Designing a minibinder against a NUDIX domain protein

The target is a NUDIX domain-containing protein from Chloroflexota. The site spans strands that bear Val85, Val87, Phe96 and Tyr98, loops around Pro40 and Glu90, and helices that include Glu65 and Arg137. 

Target sequence: MIKKPTDVASREYPQRPIVGVGAVIIQGDYVLLVQRGNEPGRGRWGIPGGAIELGETLRQAIRREVREECGLEIEVGPVIETVDVIVPDEVGRIRFHYVVVDLLAEPVGGQLTPGSDILAARWVRADELDQLGLSERVLRVLRKAFEKKGEEERR

Starting binder, 70 residues: MTPEEALEEFLELAIEAFQMEKIPFTPEDREALRQGAINFYLKRVGPKDPEERERAAEEALRIFDRILRQ

In silico complex, binder last:
Amino acid sequence: MIKKPTDVASREYPQRPIVGVGAVIIQGDYVLLVQRGNEPGRGRWGIPGGAIELGETLRQAIRREVREECGLEIEVGPVIETVDVIVPDEVGRIRFHYVVVDLLAEPVGGQLTPGSDILAARWVRADELDQLGLSERVLRVLRKAFEKKGEEERR
Amino acid sequence: MTPEEALEEFLELAIEAFQMEKIPFTPEDREALRQGAINFYLKRVGPKDPEERERAAEEALRIFDRILRQ
């Protein structure tokens, strides 16, 4: 007899996909990266972001997340890419299902201050990105972001 | 994409999911993800006999341990 998953938390085994957001915040040749403080993946670098709350637009959500995690105000630009995040449990039932939207942004205010669950936040130069152990997914979105920024500047 | 690269991406995306939930990552969660990683990898490798299956499972665990060590 196969046991059904229990209702341990409201965010697990969702009735429908959940939307997340990430920000690729660029100033000049630098991008803002954060070092996560919680497991899993404590100490890994990535872009700031998190889940959308009910009633928020993408732009509202990413502004809120960046304020919470980094202390910055941002001007939100276009979507860079979307990523399907589908995580089954050990018997194949869908435990998490996210669509993550990564957006280009630039800083317009605030003072860089790592949030409580962030170990560090750093401006990292584009040509040094390969030195941080970033995942291929993160490297891919960062490369797309700088390409898109460069195209806009040449116009 | 190689099976190894696919498993790495799967685990990276799983880490993102847990981090977006901002919930504790329990020993039970770790074990469930560990078993999921093995199953994911075995499906992609498609081992033909028990010896190949065992080697593939061991490789999945090495990748899991490297990605989830922290």

All structures and outcomes here are computed predictions, untested by experiment. Every mutation is in the binder, and each mutant is built from and compared with the reference, meaning the best design so far.

1. Problem: What happens to binding in the E12Q mutant? Solution: It likely goes down. Glu12, in the binder's first helix, forms a salt bridge with target Arg44 and rests against target Ser135. Glutamine keeps the serine contact but has no charge for the bridge, which probably explains the drop. Binder Glu16 also stops packing against target Arg137.

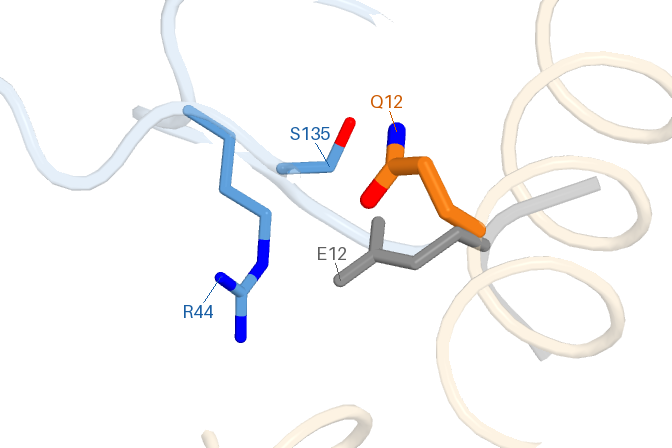
E12Q near target Arg44 and Ser135, with the old side chain gray, the new one orange and target residues blue. Only one of the repeated predictions is pictured each time, with dashes for its possible hydrogen bonds; the discussion ignores those that don't recur across predictions.

2. Problem: Is the E9D/L13F mutant a stronger or weaker binder than the reference? Solution: Weaker, by prediction. Both positions lie in the first helix. Phe13 keeps leucine's contact with target Val85 and adds target Val83 and Arg137, but the shorter Asp9 loses glutamate's salt bridge to target Arg140. The extra packing apparently brings no net gain.

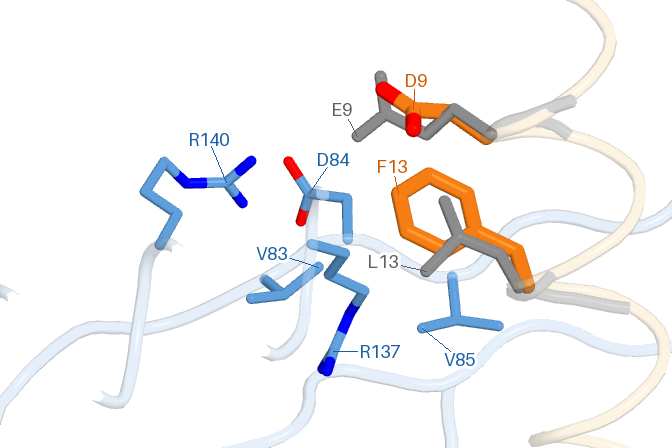
L13F and E9D near target Val83, Val85, Arg137 and Arg140.

3. Problem: Does I23V/F25H make this a weaker binder? Solution: Yes, a far weaker one in the model. Both residues sit in the loop after the first helix, where Ile23 only grazes the target and Phe25 lies against target Glu39 and Pro40. The mutant cannot be placed reliably. Trading a hydrophobic ring for polar histidine may be costly, though the two mutations are not separated.

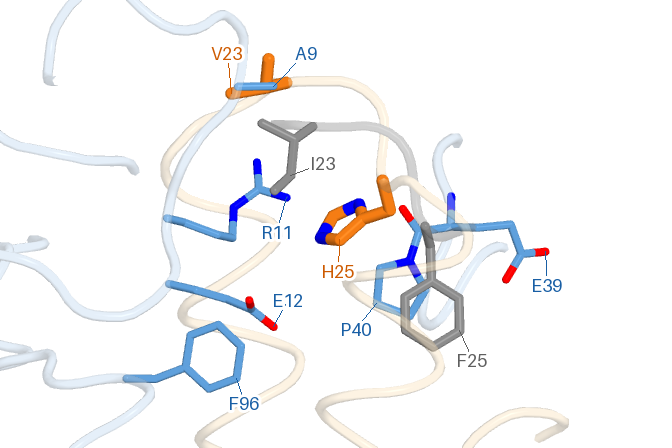
F25H and I23V near target Glu12, Glu39, Pro40 and Phe96.

4. Problem: True or false: E12Q/F25M changes binding very little. Solution: False; predicted binding deteriorates. The mutant gives up both the charge that pairs with target Arg44 and the ring beside target Pro40, and its position is uncertain. Since E12Q is unfavorable alone, this says little about methionine.

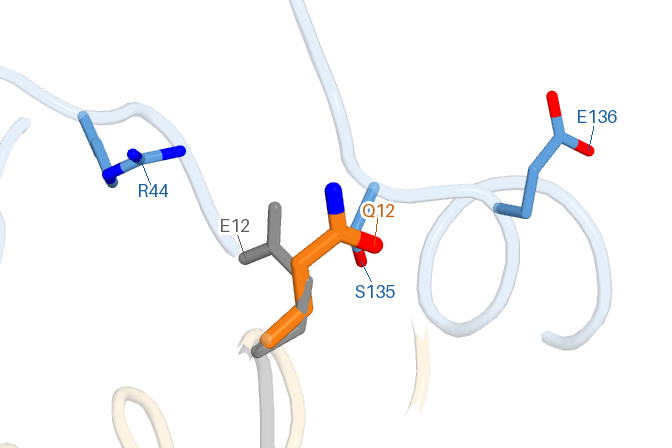
E12Q near target Arg44, Ser135 and Glu136.

5. Problem: True or false: E16F/F25H would favor binding. Solution: False; it is expected to disfavor binding. Glu16, in the first helix, lies along target Arg137 and forms a salt bridge with it, which phenylalanine cannot do. With no dependable pose and the loop's Phe25 also replaced, either mutation could be responsible.

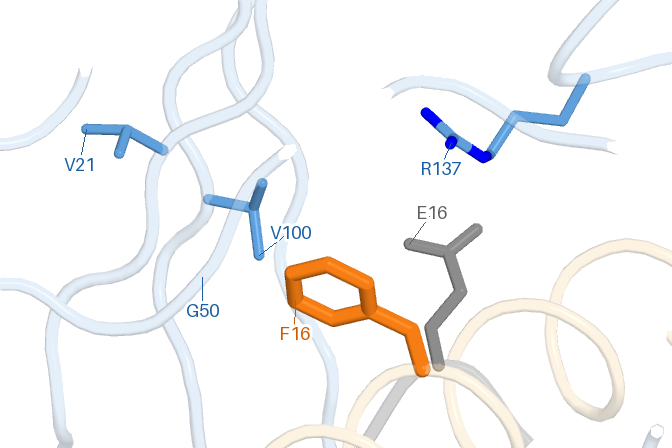
E16F near target Val21, Gly50, Val100 and Arg137.

6. Problem: How does binding respond to E12P/Q19D? Solution: It likely falls steeply. Proline removes the charge facing target Arg44 and tends to break helices. Further along the same helix, Gln19 touches target Arg36 and hydrogen-bonds to the backbone of target Pro40, a reach aspartate may lack. These remain inferences, as the model finds no convincing arrangement.

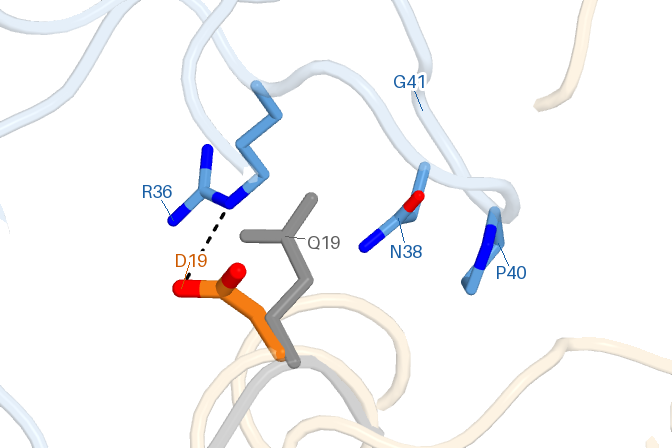
Q19D near target Arg36, Asn38, Pro40 and Gly41.

7. Problem: Is the I23G mutant stronger or weaker than the reference? Solution: Neither; its predicted binding is about on par. The loop's Ile23 only brushes target Glu12 and Phe96, and glycine makes no lasting contact. This side chain seems dispensable, which casts suspicion on F25H in mutant 3. The reference stays.

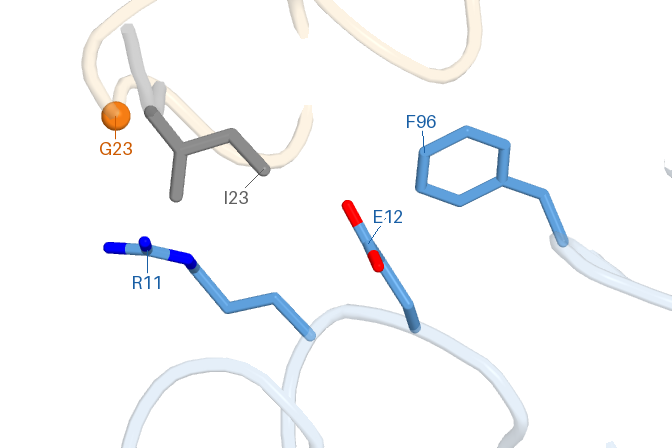
I23G near target Arg11, Glu12 and Phe96.

8. Problem: Does L13F alone weaken binding? Solution: No, it is computed to be roughly equivalent, and is not kept. The ring covers target Val83 as well as Val85, but binder Glu9 loses its bridge to target Arg140 and binder Ala14 leaves target Val87. Gains and losses may cancel. The result also implicates E9D in mutant 2, at least alongside Phe13.

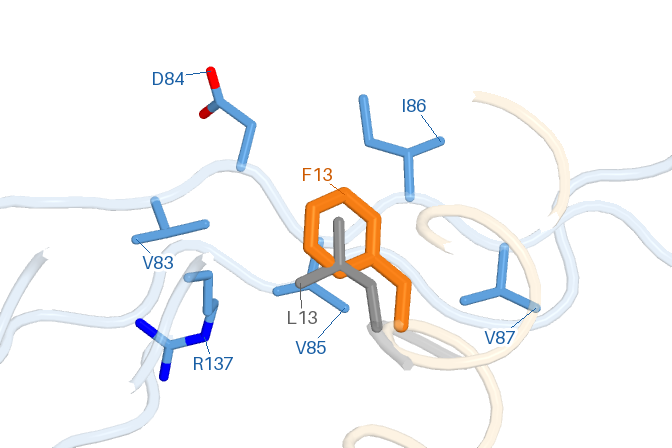
L13F near target Val83, Val85, Val87 and Arg137.

9. Problem: True or false: F10Y/A14E/I67L makes little difference to binding. Solution: False; modelled binding worsens. In the first helix, Phe10 meets target Pro88 and Ala14 meets target Val87, while Ile67 in the third helix skims target Arg44. A hydroxyl and a charge may suit the nonpolar valine and proline poorly, but the pose is unresolved and no mutation can be singled out.

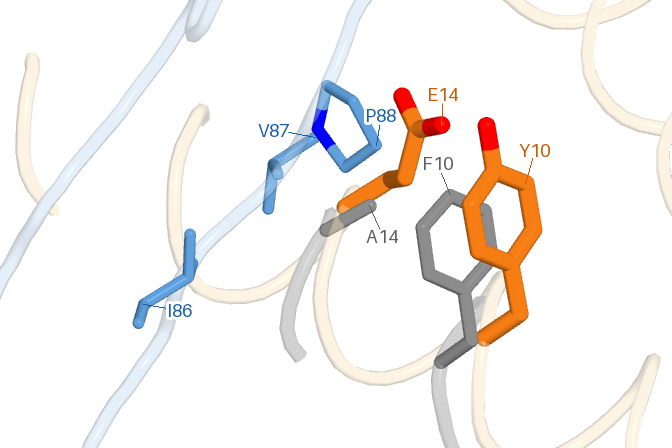
F10Y and A14E near target Ile86, Val87 and Pro88.

10. Problem: True or false: E21Q/I67L would favor binding. Solution: True, as predicted, and this mutant becomes the reference. Glu21, ending the first helix, touches target Arg11, Phe96 and Tyr98 and hydrogen-bonds to the tyrosine; Gln21 retains only Phe96. Leu67 gains a backbone hydrogen bond to target Arg44. The binder shifts, bringing its Phe10 onto target Val87 and its Ile15 onto target Arg36 and Arg44, while the Glu9 bridge and some packing by Ala14 and Glu16 disappear. The new seating may explain the gain, but neither mutation is tested alone.

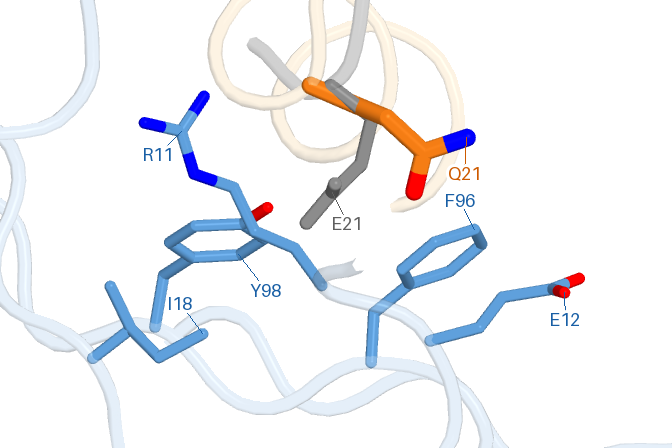
E21Q near target Arg11, Phe96 and Tyr98.

11. Problem: What happens to binding with A14M/N39R? Solution: It likely declines. Ala14 now sits at the fringe of target Pro40 and Val87, and methionine finds no stable partner. In the second helix, Arg39 touches target Glu90 as asparagine does, without a salt bridge. The binder moves, and although its Gln19 regains target Arg36 and Pro40, its Ile15 leaves target Arg36, Gly41 and Arg44, a plausible cost.

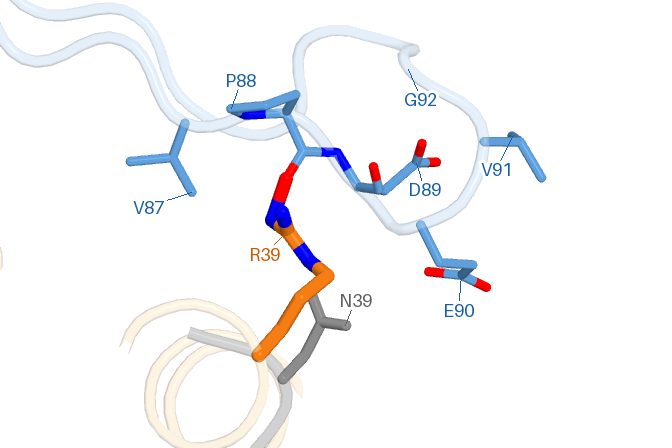
N39R near target Pro88, Asp89, Glu90 and Val91.

12. Problem: Does Q35K give a stronger or weaker binder? Solution: Stronger, in the prediction, so it joins E21Q and I67L in the reference. Both glutamine and lysine at this second-helix position lean on target Glu90. A positive charge plausibly suits that acidic loop, though no direct salt bridge appears. Elsewhere, binder Glu8 gains one with target Arg44.

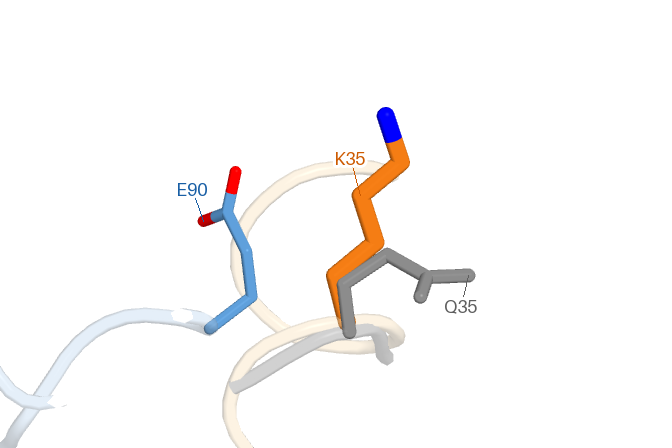
Q35K near target Glu90.

13. Problem: Would E16Q/A17L/G36F weaken binding? Solution: Yes, the predicted loss is large, and no trustworthy pose emerges. Glu16 contacts target Val85 and bridges to target Arg137, despite lying near the like-charged target Asp102. Its neighbor Ala17 nestles against target Phe96 and Tyr98, and Gly36 in the second helix just reaches the target loop from Pro88 to Glu90. Removing a charge while enlarging two small residues could both lose the bridge and crowd the interface.

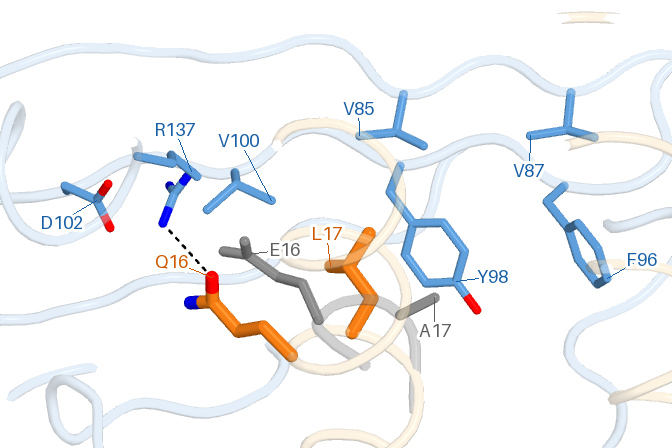
A17L and E16Q near target Val85, Phe96, Tyr98, Asp102 and Arg137.

14. Problem: True or false: N39E changes binding very little. Solution: True, according to the model, and the reference stands. Binder Asn39 hydrogen-bonds to the backbone of target Asp89 and touches target Glu90; glutamate keeps only the latter contact. That bond seems expendable, and even an acid is tolerated beside this acidic loop.

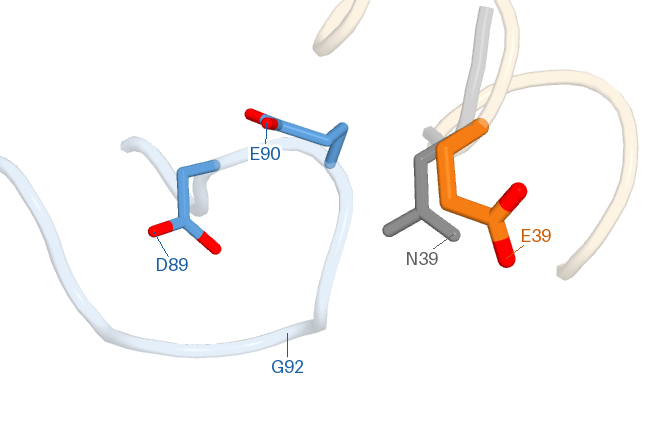
N39E near target Asp89, Glu90 and Gly92.

15. Problem: True or false: E9Q would favor binding. Solution: False; it is predicted to disfavor it. Neither side chain holds onto the target at this stage, so local contacts do not explain the result. The effect may be indirect: the binder shifts, gaining contacts through its Leu13 and Gln19, but its Glu8 loses target Arg44 and its Ile15 loses target Arg36 and Gly41.

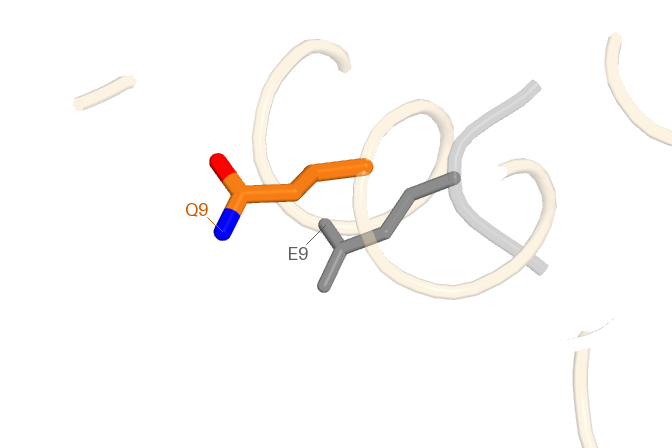
E9Q, with no target residue close enough to be drawn.

16. Problem: Which way does binding go with E12L/M20F? Solution: Likely down. Binder Glu12 now rests against target Ser135, and leucine adds contact with target Arg44. Met20, late in the first helix, fills a patch formed by target Gly20, Gly50, Ala51, Tyr98 and Val100. Phenylalanine occupies much the same place and makes a backbone hydrogen bond with Ala51. The pose changes, however, drawing binder Glu9 to target Glu136 and Arg137 and pulling binder Glu8 and Ile15 off target Arg44, which may outweigh the gains.

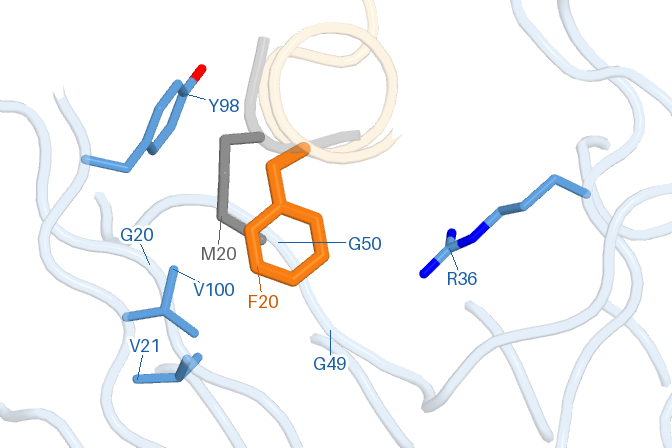
M20F near target Gly20, Gly49, Gly50, Tyr98 and Val100.

17. Problem: Is the F25L mutant the stronger binder or the weaker? Solution: The weaker, as modelled. Leucine in this loop still reaches target Glu39 but loses target Pro40. Aromatic rings stack well on proline, so shape probably matters as well as hydrophobicity. That fits the unfavorable mutants carrying histidine or methionine here.

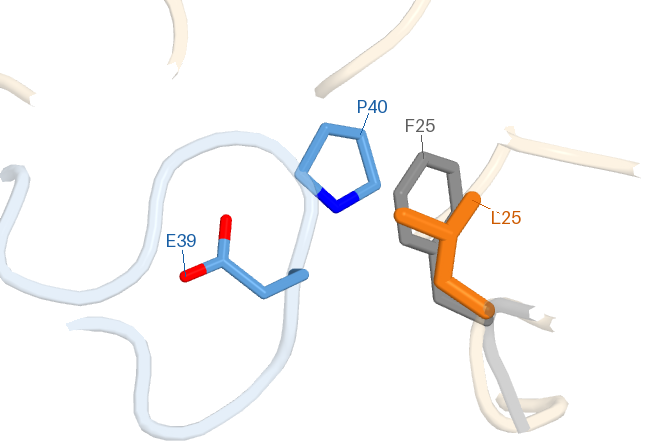
F25L near target Glu39 and Pro40.

18. Problem: Does K22Y weaken binding? Solution: Yes, it is expected to. Lys22, just past the first helix, forms salt bridges with target Glu65 and Glu69. Tyrosine offers only a hydrogen bond to Glu65, probably a poor substitute for charge. Binder Ile23 gains target Ser10, but binder Leu67 loses its bond to target Arg44.

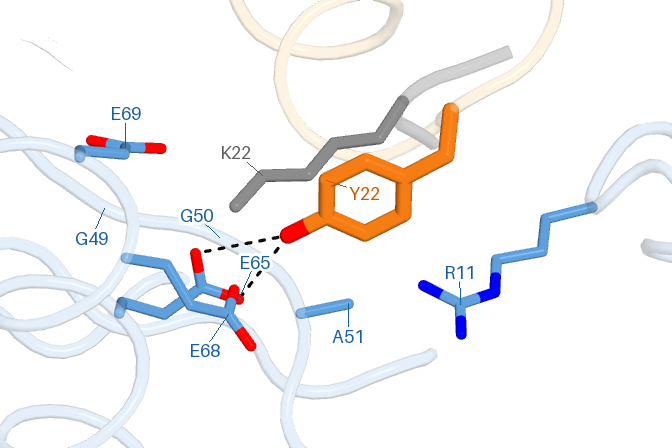
K22Y near target Glu65, Glu68 and Glu69.

19. Problem: True or false: L13D/M20F/I23K leaves binding nearly unchanged. Solution: False; predicted binding improves, and all three mutations are kept. Asp13 preserves leucine's contact with target Val85, adding a hydrogen bond to the backbone of target Ile86 and a salt bridge with target Arg137. Phe20 covers methionine's patch and makes a backbone hydrogen bond to target Arg11, while Lys23 stays peripheral. Binder Glu12 shifts its packing from target Ser135 to Arg137, and binder Gln21 bonds to target Tyr98, though binder Gln19 and Lys22 lose their links to target Ile47 and Glu69, respectively. Asp13 is an attractive explanation, but no mutant isolates it.

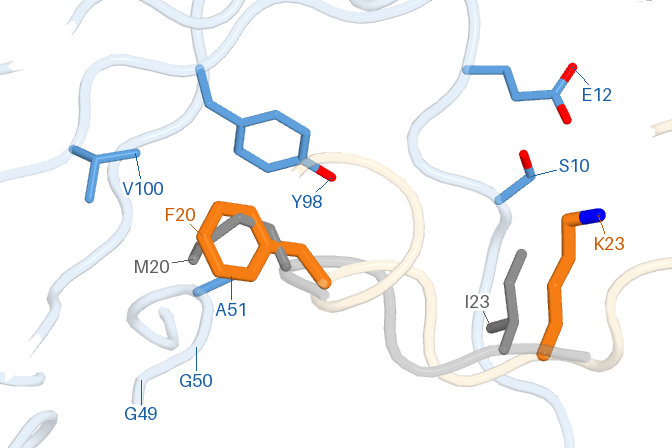
M20F and I23K near target Ser10, Glu12, Gly50, Ala51, Tyr98 and Val100.

This last mutant is the best overall. It carries L13D, M20F, E21Q, I23K, Q35K and I67L, has a confidently modelled interface, and is predicted to bind far better than the starting design.

Final binder: MTPEEALEEFLEDAIEAFQFQKKPFTPEDREALRKGAINFYLKRVGPKDPEERERAAEEALRIFDRLLRQ

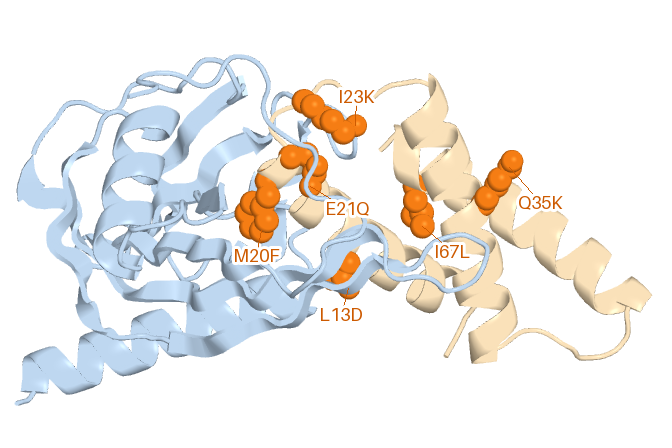
The final complex, with the target pale blue, the binder pale orange and side chains that differ from the start shown as orange spheres.

What does this target want from a binder? The predictions favor a first helix that presents acids to the target's arginines: binder Glu8 to Arg44, and binder Glu12, Asp13 and Glu16 to Arg137. Between them they favor nonpolar packing, with binder Phe10 on target Val87 and Pro88, binder Ile15 and Phe18 by target Pro40, and a small Ala17 against target Phe96 and Tyr98. Binder position 20 holds a large hydrophobic residue over target Gly50, Tyr98 and Val100, flanked by glutamines that make hydrogen bonds.

Beyond that helix, the predictions favor binder Phe25 against target Pro40 and binder Lys35 beside target Glu90. Lysine also beats tyrosine at binder position 22, although in the final model it lacks its salt bridges and lies near the like-charged target Arg64. Binder positions 23 and 39 tolerate some change.

The predictions weigh against neutralizing binder Glu9 or Glu12, replacing Phe25, and shifts that pull Ile15 off the target. On the weaker evidence of combined mutations, they also discourage proline within the first helix, removing the charge at position 16, and bulk at positions 14, 17 and 36.